# Fitting a minibinder to the signal recognition particle 19 kDa protein

A tryptophan set in a loop, with a proline and two histidines nearby, was the most distinctive residue of this site. The target was the signal recognition particle 19 kDa protein from Methanocorpusculaceae, and the binder was a helical design of 87 residues.

Target sequence: MAIRFLYPCYFDASLTRSEGRRVAMSLAVSAPNMAMISRAAKVCGVSVLDEERDAHHPAQWYKAGGRIRVEYAGSKEDLLRSVAGKLGGK

Starting binder: SLKRIIRLAAKTQRKLAKIYKKYSGLDSKLLNKTADNMEEMAEDGDVAGVLSAGLHAVDVVKDKVPKKEAKKIKNKFRKLYKKYKNQ

Backbone model:
């Protein structure tokens, strides 16, 4: 059982990787927010333990976009790809 | 361990906050908040994200601190990245 944090910036097409984007541009979306990533995680069957609206990724220290806390046993890279897939589609 | 590397990165970020306050006289609260957030990432093990954030923070503040001080902190983050790659 592993605890993972997911931030909206991970999926944001407007950001560079140094600004906090973690997924490839082909998987990134426009204007992601905490609610969108929480819904996407739930659709993936991932347990969402907490939603923290005042949190920010270290690279986004000007902007509190929030984060979700999830349980996920696999790799974070696999988690990010799965969640990104549900952000862009059904 | 990855948690130890993340905690050292947070310590390095707090050093940057001190240097920023010393040389700029400006509020370093956001830099310290970023270090707190780095420490929280220890449970997640996201070393690449933490070190990227640290390098970005140096880049943001470099015009307000001496070049030698900024480079020293930048090199500390790079050394931690090398440790991460050797894990």
């Amino acid at each position: 059982m592993a605890i993972r944090f997911l931030y909206p910036c991970y999926f944001d097409a407007s950001l560079t990787r140094s600004e906090g984007r973690r997924v490839a541009m082909s998987l990134a979306v426009s204007a992601p927010n905490m609610a969108m990533i929480s819904r996407a995680a739930k659709v993936c069957g991932v347990s969402v333990l907490d939603e923290e609206r005042d949190a920010h990724h270290p690279a986004q220290w000007y902007k509190a976009g929030g984060r979700i806390r999830v349980e996920y046993a696999g790799s974070k890279e696999d988690l990010l790809r799965s969640v990104a897939g549900k952000l862009g589609g059904k | 361990s990855l948690k130890r590397i993340i905690r050292l990165a947070a310590k390095t970020q707090r050093k940057l906050a001190k240097i920023y306050k010393k040389y700029s006289g400006l509020d370093s609260k956001l830099l310290n908040k970023t270090a707190d957030n780095m420490e929280e990432m220890a449970e997640d093990g996201d070393v690449a994200g933490v070190l990227s954030a640290g390098l970005h923070a140096v880049d943001v503040v470099k015009d307000k601190v001496p070049k030698k001080e900024a480079k020293k902190i930048k090199n500390k983050f790079r050394k931690l990245y090398k440790k991460y790659k050797n894990q």

All structures and binding effects described here were inferred by computation, not observed. Each mutant was built on and compared with the parent sequence, meaning the best binder up to that point.

## 1. Tryptophan in place of Asp46

Asp46, in a binder loop, formed a salt bridge with target Arg22. Carrying tryptophan there, the binder was predicted to bind worse than the parent sequence, which was kept. No reliable pose emerged, but losing the charge pair was a plausible cause.

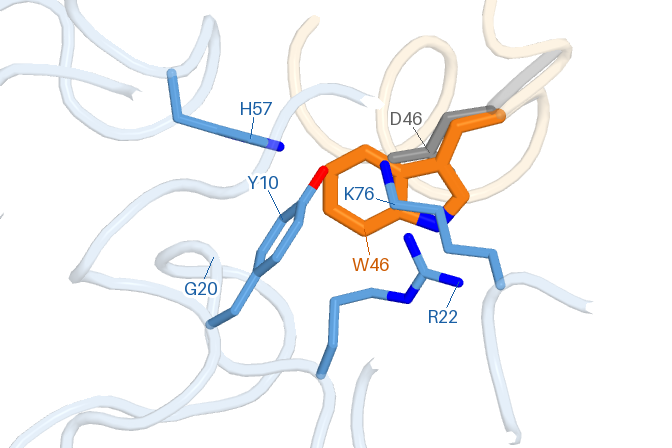
Tryptophan (orange) in place of Asp46 (gray), overlaid on the parent's pose, with target Tyr10, Arg22 and Lys76 in blue. Throughout, dashed lines are the polar contacts of just the one model drawn; the text goes by what most predictions agree on, which may be fewer bonds.

## 2. Isoleucine in place of Leu30, tyrosine in place of Asp46

Leu30, on binder helix 2, rested against target Trp61, while Asp46 paired with target Arg22. The double mutation was a predicted loss for binding and was dropped. Its pose was uncertain, and this mutant alone could not separate the two effects.

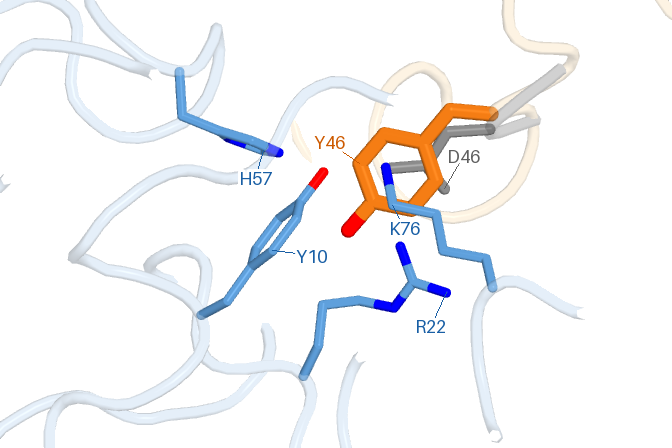
Tyrosine in place of Asp46, overlaid on the parent's pose near target Arg22.

## 3. Isoleucine in place of Leu30

Here only the leucine touching target Trp61 changed. The binder was expected to attach about as firmly as before, and the parent stayed. Although its placement was unclear, the result pointed to tyrosine as the preceding mutant's liability.

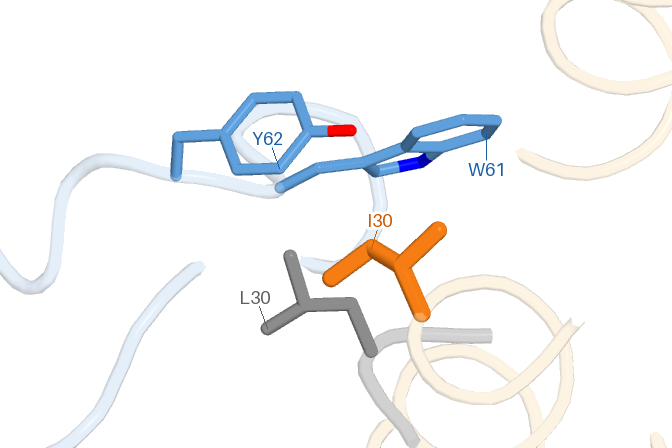
Isoleucine in place of Leu30, beside target Trp61 and Tyr62.

## 4. Tyrosine in place of Ala53

Ala53, on binder helix 3, lay against target Pro58 and Ala59. Predicted affinity fell with tyrosine, which was discarded. There was no dependable structure, but the ring may have been too large for a space that suited a methyl group.

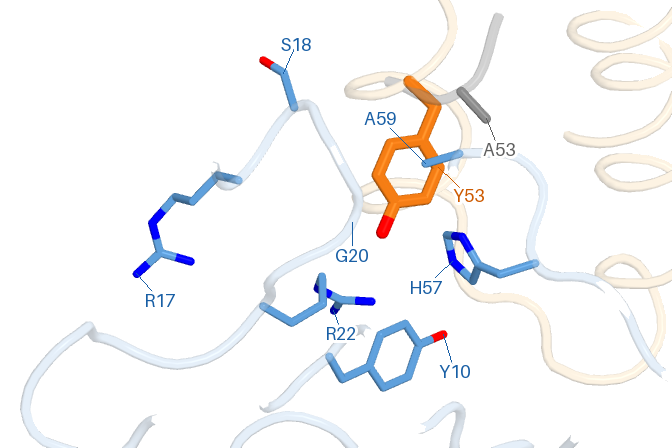
Tyrosine in place of Ala53, near target Arg17, His57 and Ala59.

## 5. Leucine in place of Gly49

Gly49, also on helix 3, only grazed target His57. Modelled binding appeared weaker with leucine, so glycine remained. The mutant could not be placed with confidence, leaving the loss unexplained.

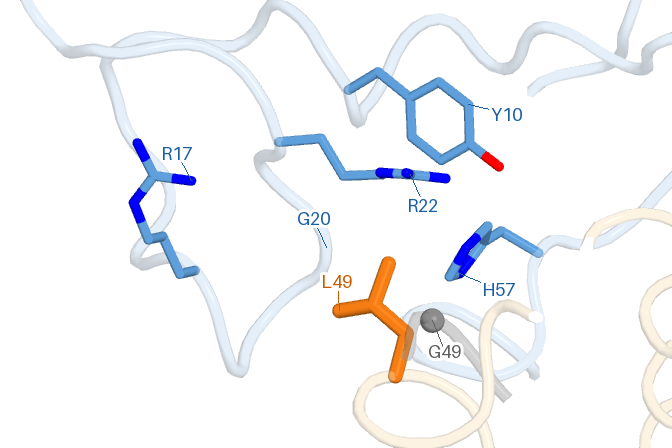
Leucine in place of Gly49, near target Arg17, Arg22 and His57.

## 6. Isoleucine in place of Met41

Met41, on helix 2, leaned on target Tyr7. Carrying isoleucine, the binder was computed to bind worse than the parent sequence and was set aside. The pose was unresolved; perhaps a shorter, branched side chain lacked methionine's flexible reach.

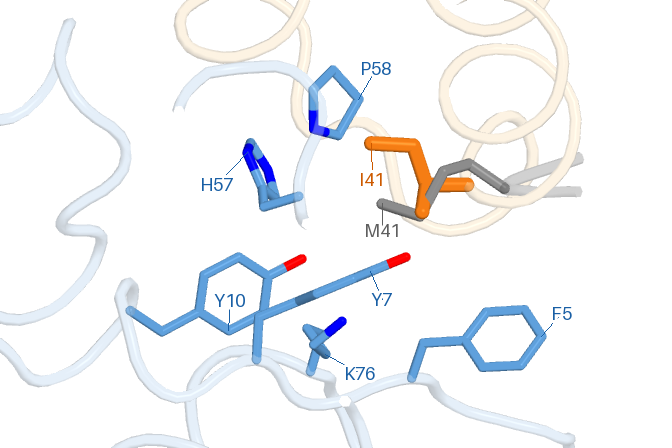
Isoleucine in place of Met41, near target Tyr7, His57 and Pro58.

## 7. Isoleucine in place of Ala57

Ala57, on helix 3, had no lasting contact with the target. Isoleucine was a predicted gain for binding and entered the parent sequence.

The larger side chain reached target Trp61, probably burying more of its greasy ring. Elsewhere, binder Glu43 met target Phe5 and formed a salt bridge with target Arg69, and binder His56 met target Ser18. Binder Asn37, Met41 and Val60 lost their packing against target Pro58, Tyr7 and Trp61, respectively.

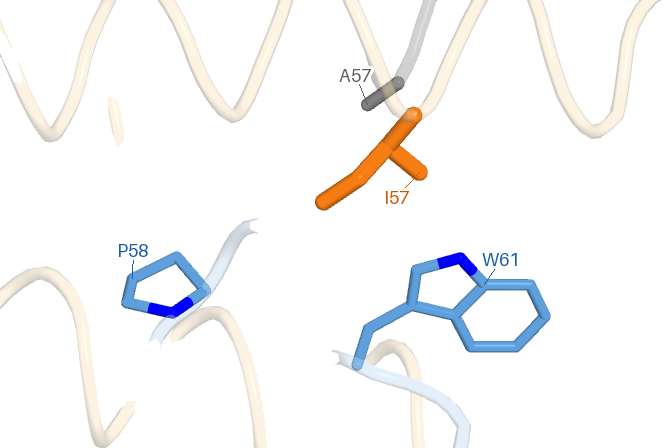
Isoleucine in place of Ala57, beside target Pro58 and Trp61.

## 8. Asparagine in place of Gln13

Gln13, on helix 1, did not consistently touch the target. With asparagine, the binder was expected to hold about as firmly, and the mutation was not retained. Asparagine made no stable contact either, which likely explained the tolerance. Binder Asp44 gained a backbone hydrogen bond to target Arg4, while binder Asn37 stopped packing against target His56.

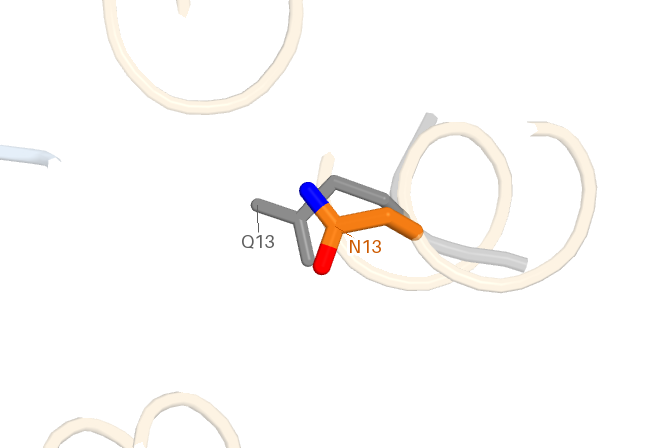
Asparagine in place of Gln13, with no target residue near enough to show.

## 9. Lysine in place of Leu31

Leu31, on helix 2, pressed against target Trp61. Computed affinity dropped with lysine, so leucine stayed. No trustworthy pose was found, but a charged group probably suited this nonpolar contact poorly.

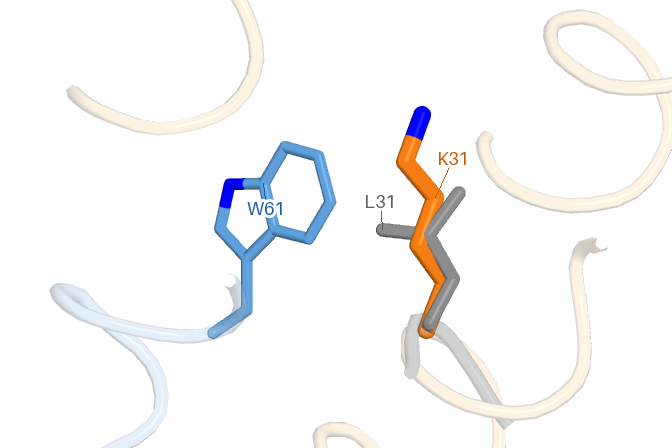
Lysine in place of Leu31, beside target Trp61.

## 10. Isoleucine in place of both Leu30 and Met38

On helix 2, Leu30 now touched target Trp61 and Tyr62, and Met38 touched target Pro58. Predicted binding was greatly reduced, with no clear pose, and the pair was rejected. Because isoleucine at 30 had been neutral in an earlier parent, suspicion fell on the loss of Met38, although that mutation was never tested alone.

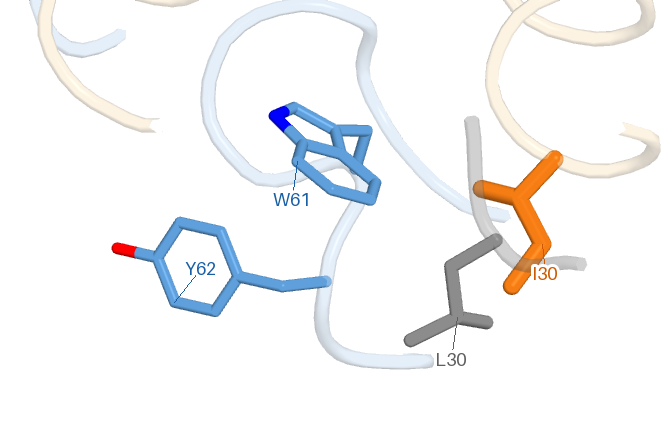
Isoleucine in place of Leu30, beside target Trp61 and Tyr62.

## 11. Glycine in place of Ile57

Ile57 lay against target Trp61. Carrying glycine, the binder was predicted to bind worse than the parent sequence, which stood. The geometry was uncertain, but glycine offered no side chain to the tryptophan and may also have loosened the helix.

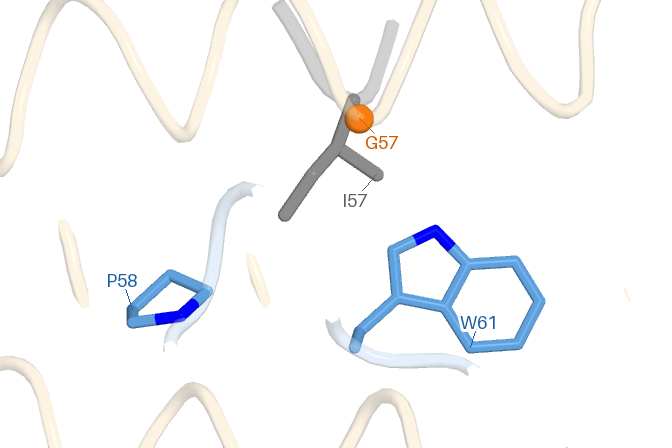
Glycine in place of Ile57, near target Pro58 and Trp61.

## 12. Valine in place of Ala53

Ala53 still sat against target Pro58 and Ala59. Valine was a computed loss for binding and was not kept. It gave no convincing pose, but together with tyrosine it suggested that this position had little spare room.

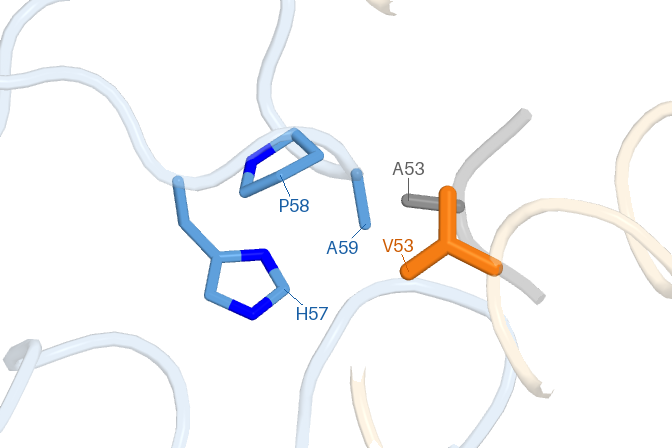
Valine in place of Ala53, beside target His57, Pro58 and Ala59.

## 13. Lysine in place of His56

The binder's His56, on helix 3, contacted target Ser18, Glu19 and Ala59. With lysine, the binder was expected to attach less firmly, so histidine remained. The new contacts could not be established; possibly the ring's packing mattered more than a positive charge near the glutamate.

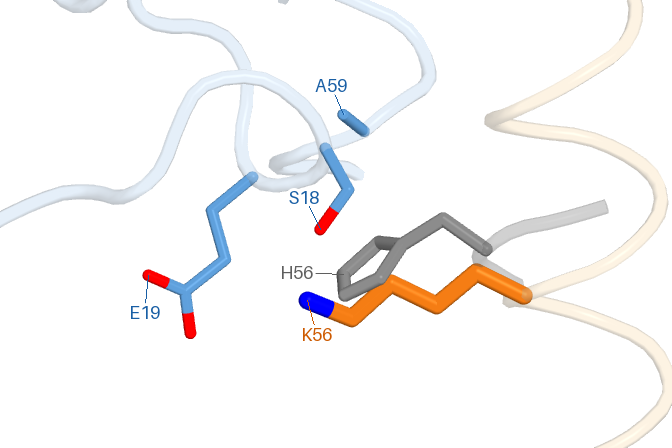
Lysine in place of binder His56, near target Ser18, Glu19 and Ala59.

## 14. Serine in place of both Leu30 and Asn37

Leu30 touched target Trp61 and Tyr62. Further along helix 2, Asn37 lay against target His56 and hydrogen-bonded to its backbone and side chain. Predicted affinity improved, and both serines were carried forward.

Ser30 still touched target Trp61. Ser37 kept the packing and backbone hydrogen bond with target His56 and also met target Pro58, while binder Lys33 lost contact with that histidine. Smaller side chains may have let the helix settle better, but neither serine could be credited separately.

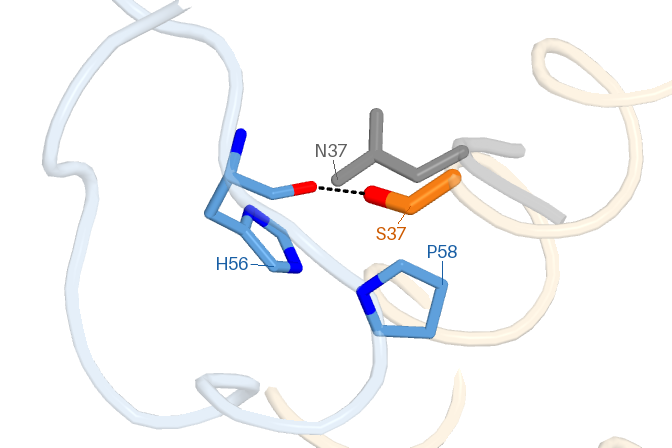
Serine in place of Asn37, beside target His56 and Pro58.

## 15. Isoleucine in place of Gly49

Gly49 still made only glancing contact with target His57. Modelled binding improved greatly with isoleucine, and this mutant became the parent sequence.

Ile49 merely brushed target Arg17, Ser18, His57 and Ala59. Binder Lys33 gained packing and a salt bridge with target Asp54 and returned to target His56. Binder Ser37 lost its packing on that histidine, and binder Glu43 left target Ile3 and Phe5. The benefit may therefore have come from a reseating of the whole binder. The contacts did not explain why leucine had fared differently, though both its shape and its parent differed.

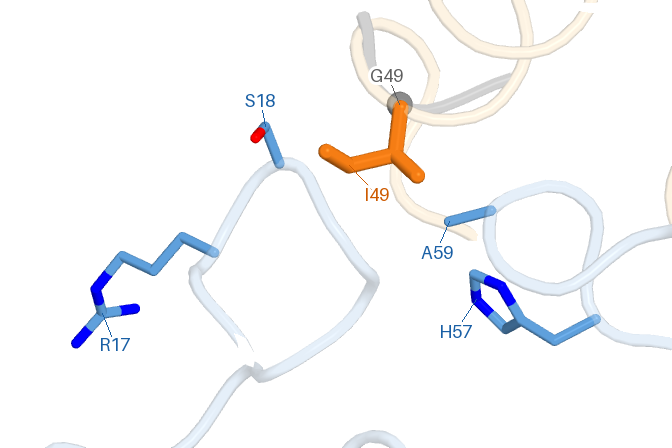
Isoleucine in place of Gly49, with the old binder overlaid on the new pose, near target Arg17, Ser18, His57 and Ala59.

## 16. Aspartate in place of Glu40

Glu40, on helix 2, touched target Phe5 and formed a salt bridge with target Arg67, but also lay near the like-charged target Glu52. Carrying aspartate, the binder was predicted to bind better than the parent sequence and replaced it.

Asp40 preserved both favorable contacts without the close approach to Glu52, and binder Ser37 gained packing against target Tyr7. Shortening the acid by one carbon probably eased repulsion while keeping the attraction.

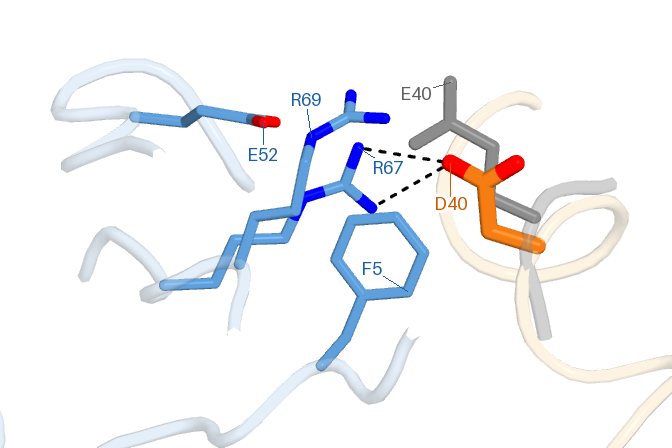
Aspartate in place of Glu40, among target Phe5, Glu52, Arg67 and Arg69.

## 17. Histidine in place of Met41

Met41 now nestled among target Tyr7, His57 and Pro58. Histidine was a large predicted loss for binding and was rejected. It touched Tyr7 and Pro58 but missed His57. Binder Ser37 also lost its Tyr7 packing, although binder Thr34 gained a hydrogen bond to the backbone of target Trp61. Like isoleucine, the rigid, polar ring probably filled this space less well than methionine.

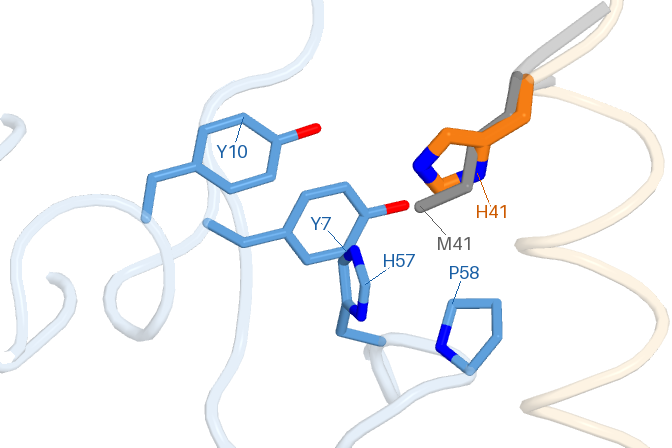
Histidine in place of Met41, among target Tyr7, Tyr10, His57 and Pro58.

## 18. Isoleucine in place of Leu31, proline in place of Asp44

Leu31 rested on target Trp61. Asp44, in the binder loop, made a salt bridge with target Lys76 and a backbone hydrogen bond to target Arg22. The mutant was expected to attach less firmly, and neither mutation was kept.

Ile31 scarcely reached the tryptophan, and Pro44 held no consistent contact. Either loss could have been responsible. New salt bridges from binder Glu43 and Asp46 to target Arg22 apparently did not compensate.

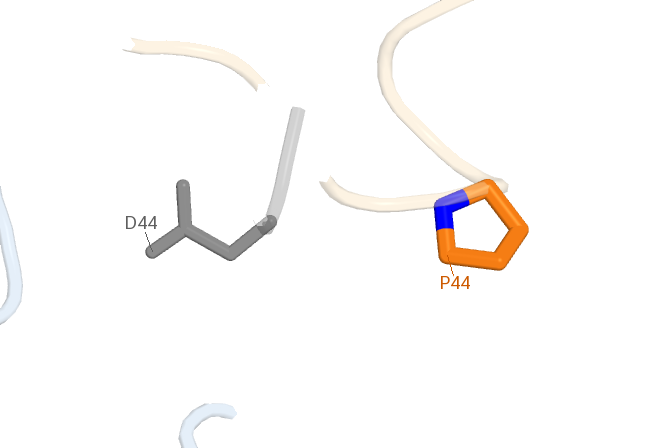
Proline in place of Asp44, with the old binder overlaid on the new pose and no target residue near enough to show.

## 19. Tryptophan in place of Ile49

In the parent sequence, Ile49 lay against target Ser18. Computed affinity fell sharply with tryptophan, so isoleucine stayed. Yet the ring contacted target Tyr10, Gly20, Arg22 and His57 and hydrogen-bonded to the backbone of target Arg17, while binder Asp46 paired with Arg22. These added contacts did not explain the loss; the bulk may have strained the overall fit.

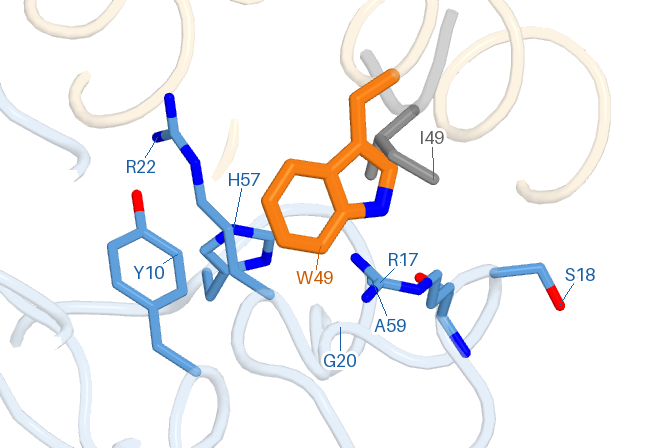
Tryptophan in place of Ile49, among target Tyr10, Arg17, Ser18, Arg22 and His57.

## What this target wanted from a binder

The best design was mutant 16, predicted to bind far better than the starting binder, with a confidently modelled interface. Its mutated residues were Ser30, Ser37, Asp40, Ile49 and Ile57.

Final binder: SLKRIIRLAAKTQRKLAKIYKKYSGLDSKSLNKTADSMEDMAEDGDVAIVLSAGLHIVDVVKDKVPKKEAKKIKNKFRKLYKKYKNQ

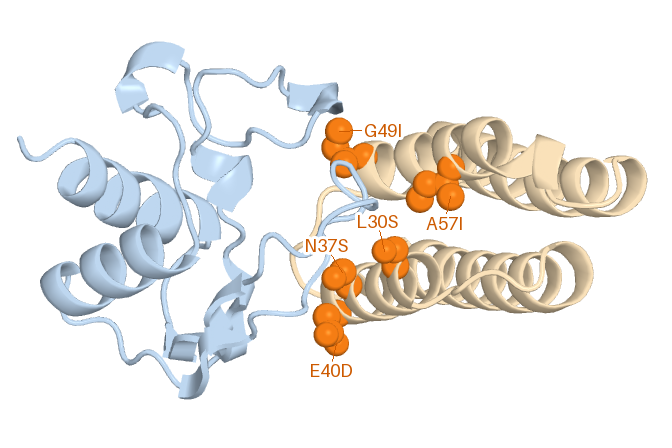
The final complex, with the target pale blue, the binder pale orange and side chains that differ from the start as orange spheres.

The predictions favored largely nonpolar cover for target Trp61, supplied by binder Leu31, Ile57 and Val60 alongside Ser30 and Thr34. Around target Pro58, they favored flexible methionines at binder positions 41 and probably 38, a small alanine at 53, and a side chain at 37 able to hydrogen-bond to the backbone of target His56. Isoleucine did best at binder position 49, and histidine outdid lysine at 56.

Complementary charges completed the modelled interface: binder Lys29 and Lys33 with target Asp54, the short binder Asp40 with target Arg67, and binder Asp44 with target Lys76.

In the binder, the predictions disfavored lysine at 31, isoleucine or histidine at 41, aromatic rings at 46, leucine or tryptophan at 49, larger side chains at 53, and glycine at 57.